The binder covers a largely hydrophobic surface of helices and loops, fringed by lysines and arginines, on V-type ATP synthase subunit F from a Thermoprotei archaeon. The sequence shown may be one domain of that protein.

Target: MLVDMLASLAGKFKNKLYSIMAGGILKVVFIGDKDTVTAFRLIGIEGIVVNSPSEMESRLSEVIRERKDVGLILLSDYYATDLMERINELRLKFAIPAITIVPSRRSRGEFKVDYKEVIKSALGLKV

Starting nanobody (VHH): QVQLQESGGGLVQAGGSLRLSCAASGSTSRIAAMGWYRQAPGKEREFVATILSNGRTVYADSVKGRFTISRDNAKNTVYLQMNSLKPEDTAVYYCAVAKMRSFGLLDVDDYWGQGTQVTVSS

Co-folded model of the target and the binder:
């Protein structure tokens, strides 16, 4: 599903060096609360469950260092609000992976979040 | 806002080697990818190779095993080592850079060099 969306975008940007290659070779990973991980897994997104802001920071740093197949990291807002200075530092230091904070199911309670649209926005696509 | 200077093209016999260089200057922060395209007479421009800022490399199938892309981060320079050259590799080779416009992964601006001619004689 996400792979199909990225492949379609690569076709739309045929003459763009980055978009053609990024759409076919880079993965998306979500780091956050279990409930939101479950939602992302249902749409085919790899998820890493964390239970505290310090665990999120640890796993975020690990993914950046060790996962060269990852181009986009999504972070649960439930924990990420305690890490904003660190997240902004990493965003400026690294062009890849991109880092985006997304609404979590835990922060939103019963509010329904369309995670496909969240991913499109995080990729820099106009809605 | 990014300027690209290509060098290293020329005439070479089949089986030979060339090394292309492309230096980026200007506003070079947050470059996500540097790479090469080529265009032969009468053909569409085609992808050759790219190196991403995280070090990952990607090659077109037609050049795998013969071409190697590398990057000197201190100089913002990308290199294309072309070995075992064939007449079919004859083309104008264009350096390309993708620079992040914002924090969206696909939200990039592309910058292109003016091209350098590579001619492989049989």
């Amino acid at each position: 599903m996400l792979v199909d969306m990225l492949a379609s975008l690569a076709g739309k940007f045929k003459n763009k060096l980055y978009s053609i290659m990024a759409g076919g070779i880079l993965k998306v990973v979500f780091i956050g609360d279990k409930d939101t991980v479950t939602a992302f897994r249902l749409i085919g997104i790899e998820g890493i469950v964390v239970n505290s802001p310090s665990e999120m920071e640890s796993r975020l740093s690990e993914v950046i260092r060790e996962r060269k197949d990852v181009g986009l990291i999504l972070l649960s807002d439930y924990y990420a609000t305690d890490l904003m200075e660190r997240i902004n530092e990493l965003r400026l230091k690294f062009a890849i992976p991109a880092i985006t904070i997304v609404p979590s199911r835990r922060s939103r309670g019963e509010f329904k979040v369309d995670y496909k649209e969240v991913i499109k926005s995080a990729l820099g696509l106009k809605v | 806002q990014v300027q690209l200077q290509e060098s290293g093209g020329g005439l070479v016999q089949a089986g030979g080697s060339l090394r292309l260089s492309c230096a980026a200057s200007g506003s070079t922060s947050r470059i996500a990818a540097m790479g090469w395209y080529r265009q032969a007479p009468g053909k569409e421009r085609e992808f050759v190779a790219t190196i991403l800022s995280n070090g990952r490399t990607v090659y077109a199938d037609s050049v795998k095993g013969r071409f190697t892309i590398s990057r000197d981060n201190a100089k913002n320079t990308v290199y294309l080592q072309m070995n075992s050259l064939k007449p079919e590799d004859t083309a104008v080779y264009y350096c390309a850079v993708a620079k992040m416009r914002s924090f969206g992964l696909l939200d990039v601006d592309d910058y292109w060099g003016q091209g350098t001619q590579v001619t492989v004689s049989s």

Numbering is sequential along each chain, with no antibody scheme. All structures and effects here come from computation, not experiment. Swaps are always in the binder, and each mutant is compared with the reference, the best design so far.

## Mutant 1: CDR1 and CDR2

In Gly35His + Arg56Ser + Val58Ala, the original glycine grazes target Leu17, the arginine packs on and hydrogen-bonds to target Ile25, and the valine meets target Met21 and Ile25. The set is predicted to be neutral, so the reference stays. In a shifted pose, His35 reaches target Lys16 and Ser56 bonds to the target's Lys68 backbone, perhaps offsetting the lost packing.

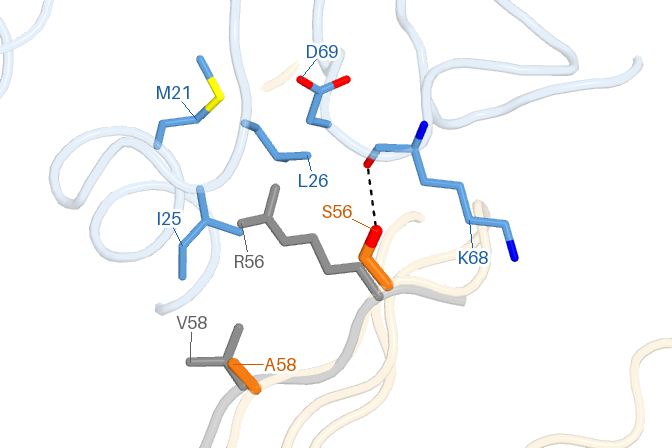
Arg56Ser + Val58Ala near target Met21, Ile25 and Lys68, with old side chains gray, new ones orange and target residues blue. Dashes in these pictures mark polar contacts in a single prediction; the text goes by what most predictions agree on, which may be fewer bonds.

## Mutant 2: position 96

Ala96Met lengthens a CDR3 residue that rests against target Leu17. Its predicted effect is neutral, and it is not kept. The methionine finds no lasting partner. The binder shifts, its framework trading target Leu17 for Lys16, apparently an even exchange.

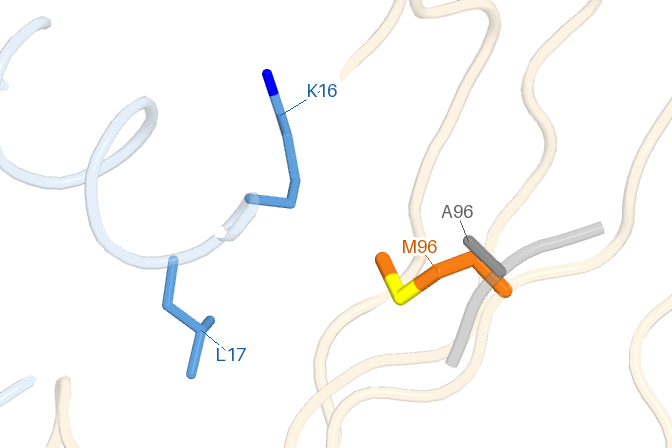
Ala96Met with target Lys16 and Leu17.

## Mutant 3: along CDR3

Val97Ile + Phe103Glu + Leu106Phe replaces residues that respectively brush target Leu17, cover target Arg91 and Leu92, and hold target Leu123 by packing and a backbone hydrogen bond. The combination is predicted to be deleterious and is dropped. Phe106 finds more hydrophobic partners, but Glu103 loses target Leu92 and binder Asp110 lets go of target Lys16 and Leu17. These losses may outweigh the gain.

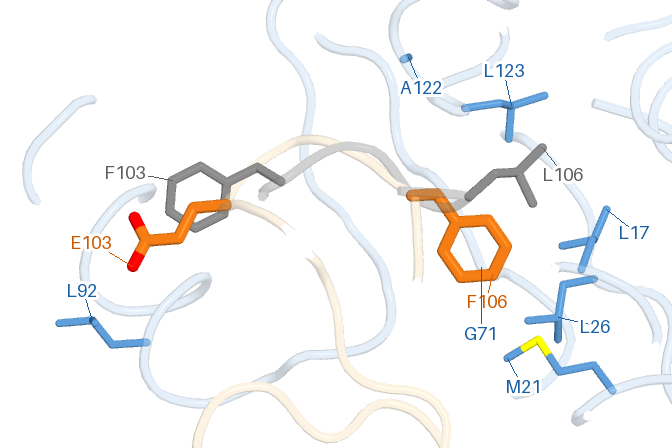
Leu106Phe and Phe103Glu with target Leu17, Met21, Leu92 and Leu123.

## Mutant 4: positions 32, 98 and 105

Ala32Met + Ala98Trp + Leu105Trp enlarges three residues that touch target Tyr18. Binder Ala32 also meets target Ile96, and binder Leu105 lies against target Gly71, Ala98 and Leu123. The result is predicted to be strongly deleterious. No reliable pose emerges, possibly because so much bulk cannot fit around one tyrosine.

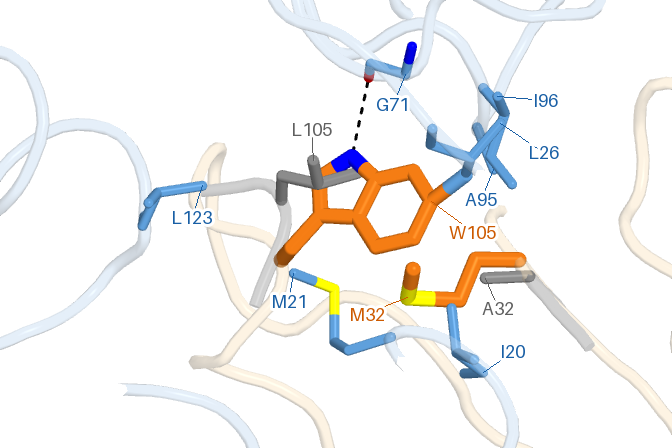
Leu105Trp and Ala32Met among target Met21, Gly71, Ile96 and Leu123.

## Mutant 5: the second half of CDR3

Phe103Leu + Leu105Gly + Asp110Glu alters the ring on target Arg91 and Leu92, the leucine between target Tyr18 and Leu123, and the aspartate on target Lys16 and Leu17. A strongly deleterious effect is predicted, and the binder cannot be placed with confidence. Glycine would leave the leucine's hydrophobic site empty and loosen the loop, a plausible cause.

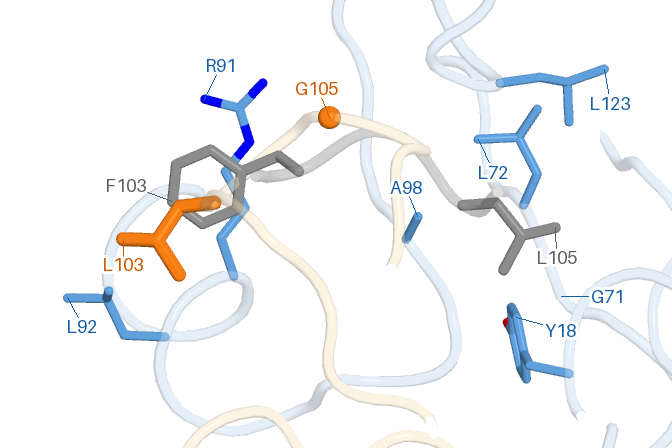
Leu105Gly and Phe103Leu, laid onto the earlier pose, with target Tyr18, Arg91, Leu92 and Leu123.

## Mutant 6: all three CDRs

Ala33Leu + Arg56Met + Asp110Glu changes the residues touching target Tyr18, Ile25 and the Lys16–Leu17 pair, respectively. This mutant is predicted to be beneficial and becomes the reference. The pose shifts: Leu33 packs on target Lys16 and Leu17, Met56 spreads over target Ile25, Leu26 and Asp69, and Glu110 makes only glancing contact. Added nonpolar packing probably helps, though no swap can be credited alone.

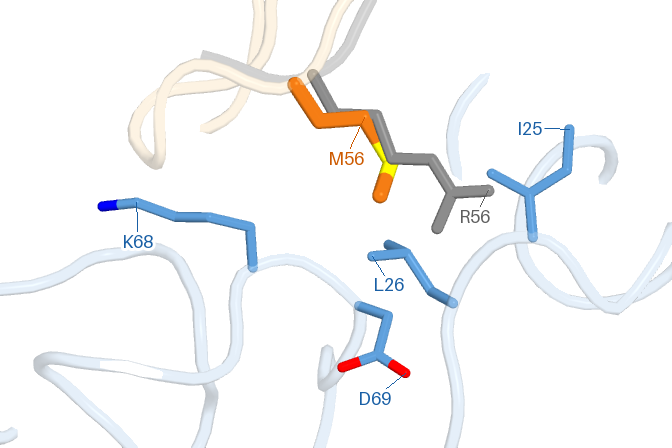
Arg56Met with target Ile25, Leu26, Lys68 and Asp69.

## Mutant 7: positions 31, 53 and 106

In Ile31Phe + Ser53Arg + Leu106Ile, the old isoleucine skims target Ala95 and the serine bonds to the target's Ile96 backbone. The leucine packs on target Leu17, Tyr18, Leu123 and Leu125. Together the swaps are predicted to be strongly deleterious, leaving no trustworthy pose. Arginine may be too long for the serine's niche, and isoleucine's early branch may distort the fit at 106.

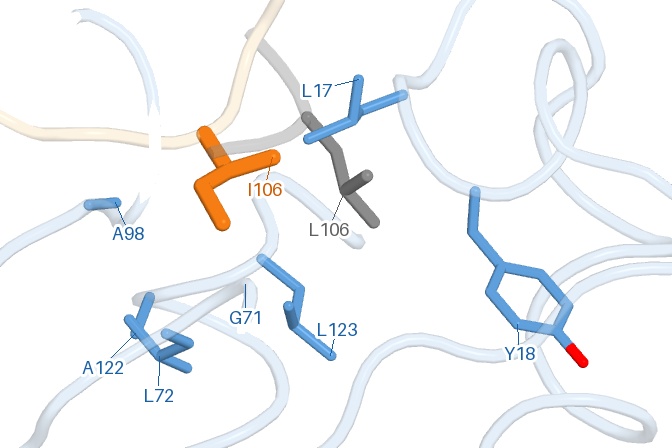
Leu106Ile beside target Leu17, Tyr18, Ala122 and Leu123.

## Mutant 8: CDR1 and position 105

Arg30Gly + Ala32Phe + Leu105Phe replaces a light contact near target Arg91, an alanine on target Ile96, and a leucine enclosed by target Leu17, Met21, Gly71, Ala98 and Leu123. The prediction is strongly deleterious, with no dependable pose. As in mutant 4, positions 32 and 105 grow together, so crowding at either could be responsible.

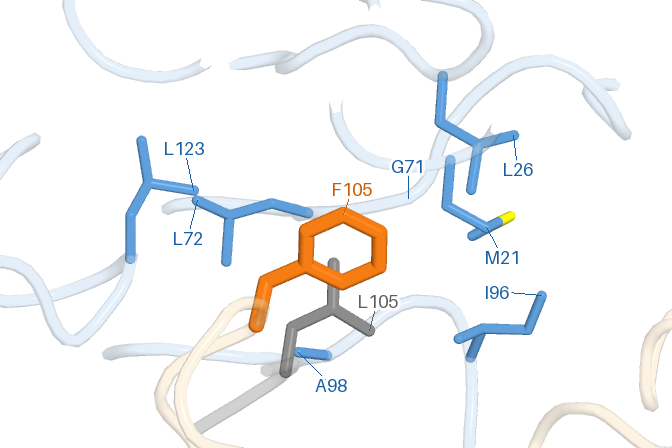
Leu105Phe among target Met21, Gly71, Ala98 and Leu123.

## Mutant 9: CDR2 and position 103

Ser53Ile + Asn54Phe + Phe103Ala exchanges two polar residues, bonded to the target backbone at Ile96 and Lys68, and the ring on target Arg91. This too is predicted to be strongly deleterious. The complex has no well-defined arrangement, perhaps because the new CDR2 side chains cannot hydrogen-bond and alanine offers little packing.

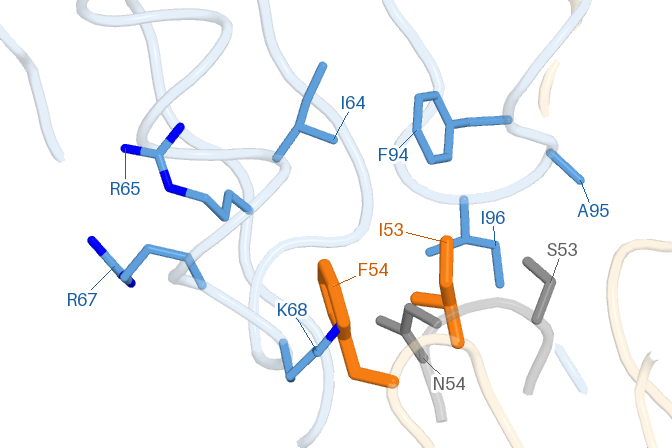
Asn54Phe and Ser53Ile, laid onto the earlier pose, near target Lys68, Ala95 and Ile96.

## Mutant 10: position 104

Gly104Arg adds a side chain where the binder only brushes target Ala122, Leu123 and Gly124. The swap is predicted to be beneficial and is carried forward. Arg104 packs on target Ala122 and Gly124, while binder Leu105 gains target Ile96 but loses its backbone bond to target Leu123. No salt bridge appears, so the gain probably reflects packing or a less flexible loop.

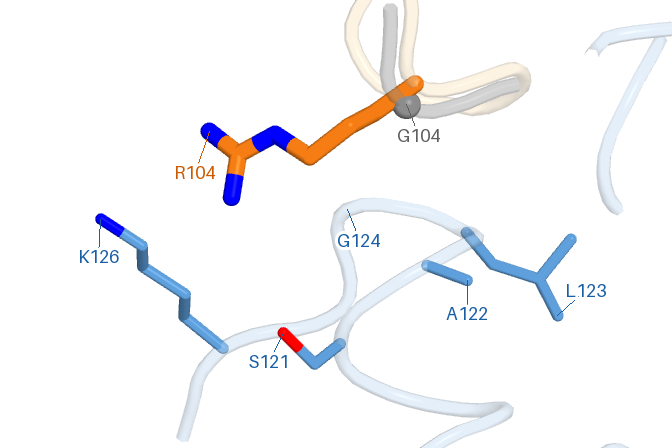
Gly104Arg alongside target Ala122, Leu123 and Gly124.

## Mutant 11: CDR1 and CDR3

Leu33Phe + Phe103Leu + Leu105Arg affects the contact with target Lys16 and Leu17, the one with target Arg91, and the broad one around target Met21, Ala98 and Leu123. The mutant is predicted to be deleterious and is set aside. In the altered pose, Phe33 meets target Met21, Leu103 adds target Leu92, and Arg105 packs only on target Ala122. A charged group likely suits the leucine's nonpolar site poorly.

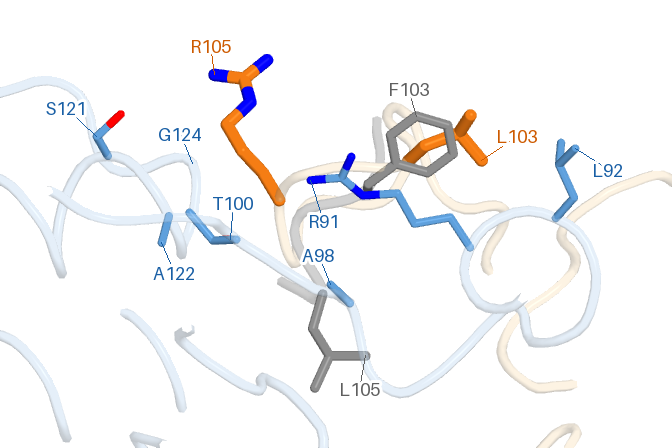
Leu105Arg and Phe103Leu, with the old binder laid onto the new pose, near target Arg91, Leu92, Ala98 and Ala122.

## Mutant 12: positions 56, 96 and 106

In Met56Arg + Ala96Gln + Leu106Phe, the outgoing methionine covers target Ile25, Leu26 and Asp69, and the alanine has no steady partner. The leucine sits among target Leu17, Tyr18, Met21, Leu123 and Leu125. A beneficial effect is predicted, making this the new reference. Arg56 retains only target Ile25, and Gln96 makes no stable contact. Phe106 keeps the leucine's partners and may fill their pocket better, although it also appeared in the deleterious mutant 3, with other swaps and another reference.

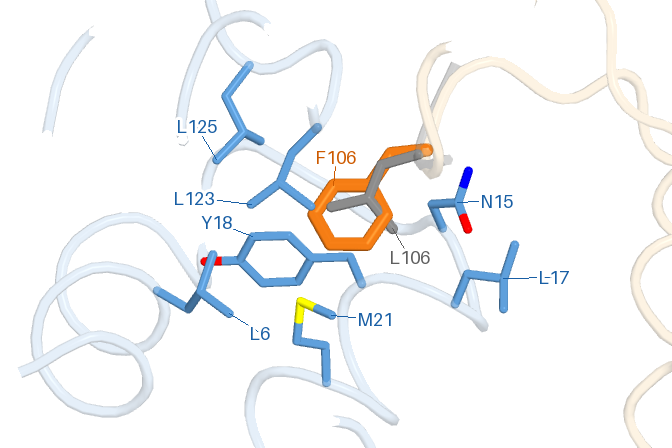
Leu106Phe among target Leu17, Tyr18, Met21, Leu123 and Leu125.

## Mutant 13: position 56

Arg56Ile replaces a side chain lying on target Ile25. The change is predicted to be neutral, so arginine stays. Ile56 keeps that contact and adds target Lys68, while binder Ser53 loses its hydrogen bond. Positive charge seems unnecessary at 56.

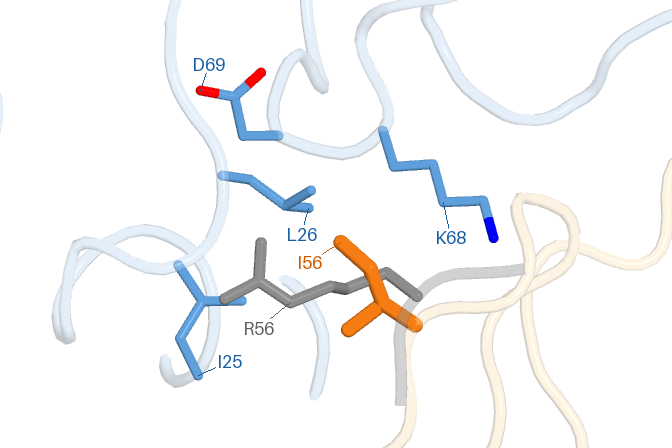
Arg56Ile next to target Ile25, Leu26 and Lys68.

## Mutant 14: positions 53, 58 and 103

Ser53Asn + Val58Asn + Phe103Tyr changes the hydrogen bond to target Ile96, the packing on target Ile20 and Ile25, and the ring on target Arg91 and Leu92. The predicted outcome is deleterious. Asn53 preserves the bond, but Asn58 scarcely reaches the isoleucines and Tyr103 loses target Leu92. Extra polarity at two hydrophobic contacts is the likely cost.

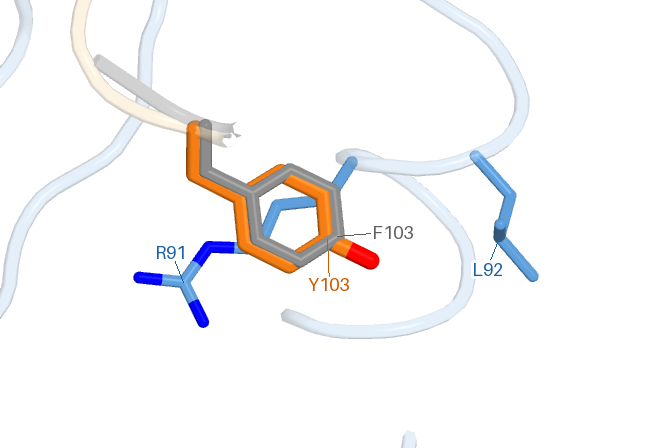
Phe103Tyr with target Arg91 and Leu92.

## Mutant 15: positions 56, 104 and 106

Arg56Phe + Arg104Gly + Phe106Leu replaces the arginine on target Ile25, the arginine on target Ala122 and Gly124, and the ring in the pocket by target Met21. The trio is predicted to be strongly deleterious. Phe56 touches more of the target, yet Gly104 hardly engages it and Leu106 misses target Met21. Undoing the isolated gain at 104 probably explains part of the drop.

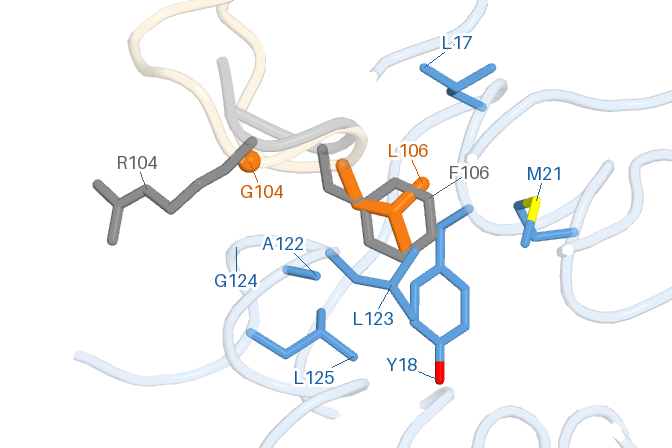
Phe106Leu and Arg104Gly with target Tyr18, Met21, Ala122 and Gly124.

## Mutant 16: positions 32, 103 and 106

Ala32Tyr + Phe103Tyr + Phe106Trp enlarges the alanine on target Ile96, the ring on target Arg91 and Leu92, and the ring among target Leu17, Tyr18, Met21, Leu123 and Leu125. These swaps are predicted to be strongly deleterious. Tyr32 adds target Leu17, but Tyr103 again loses target Leu92. Trp106 packs only on target Leu123 and Gly124 and lacks the former backbone bonds, suggesting it is too large for the pocket.

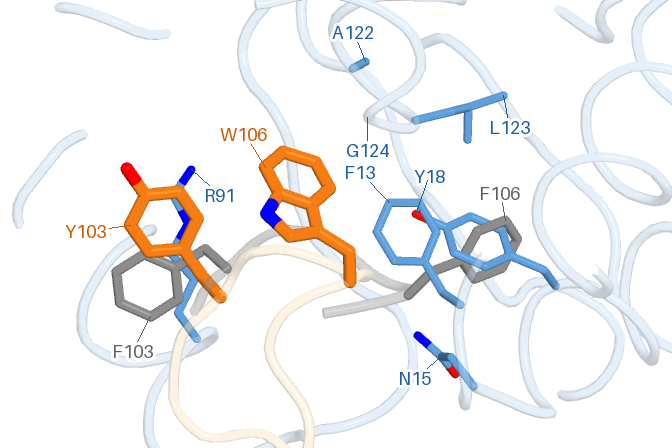
Phe106Trp and Phe103Tyr near target Asn15, Tyr18, Arg91 and Leu123.

## What the target wants

The best design is mutant 12, predicted to be a large improvement on the start. It carries Ala33Leu + Ala96Gln + Gly104Arg + Leu106Phe + Asp110Glu.

Final sequence: QVQLQESGGGLVQAGGSLRLSCAASGSTSRIALMGWYRQAPGKEREFVATILSNGRTVYADSVKGRFTISRDNAKNTVYLQMNSLKPEDTAVYYCQVAKMRSFRLFDVDEYWGQGTQVTVSS

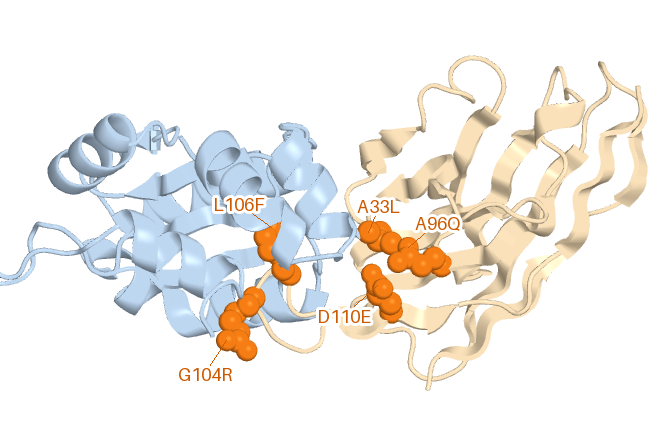
The final complex, with the target pale blue, the binder pale orange and side chains that differ from the start as orange spheres.

The predictions favor an interface centered on binder residues 103–106. Phe103 covers target Arg91 and Leu92, Arg104 lies along target Ala122 and Gly124, and Leu105 and Phe106 fill hydrophobic sites around target Met21 and Leu123 while hydrogen-bonding through their backbones. Of these choices, only Arg104 is supported by a single swap.

Around this core, the models favor a small residue at binder 32, leucine at 33, a nonpolar one at 58, and compact polar residues at 53 and 54 to bond with the target backbone. Binder positions 56 and 96 appear more tolerant.

The predictions argue against bulk at binder 32, tryptophan at 106, glycine at 104, and replacing Phe103 or Leu105, though most of these warnings rest on combined swaps.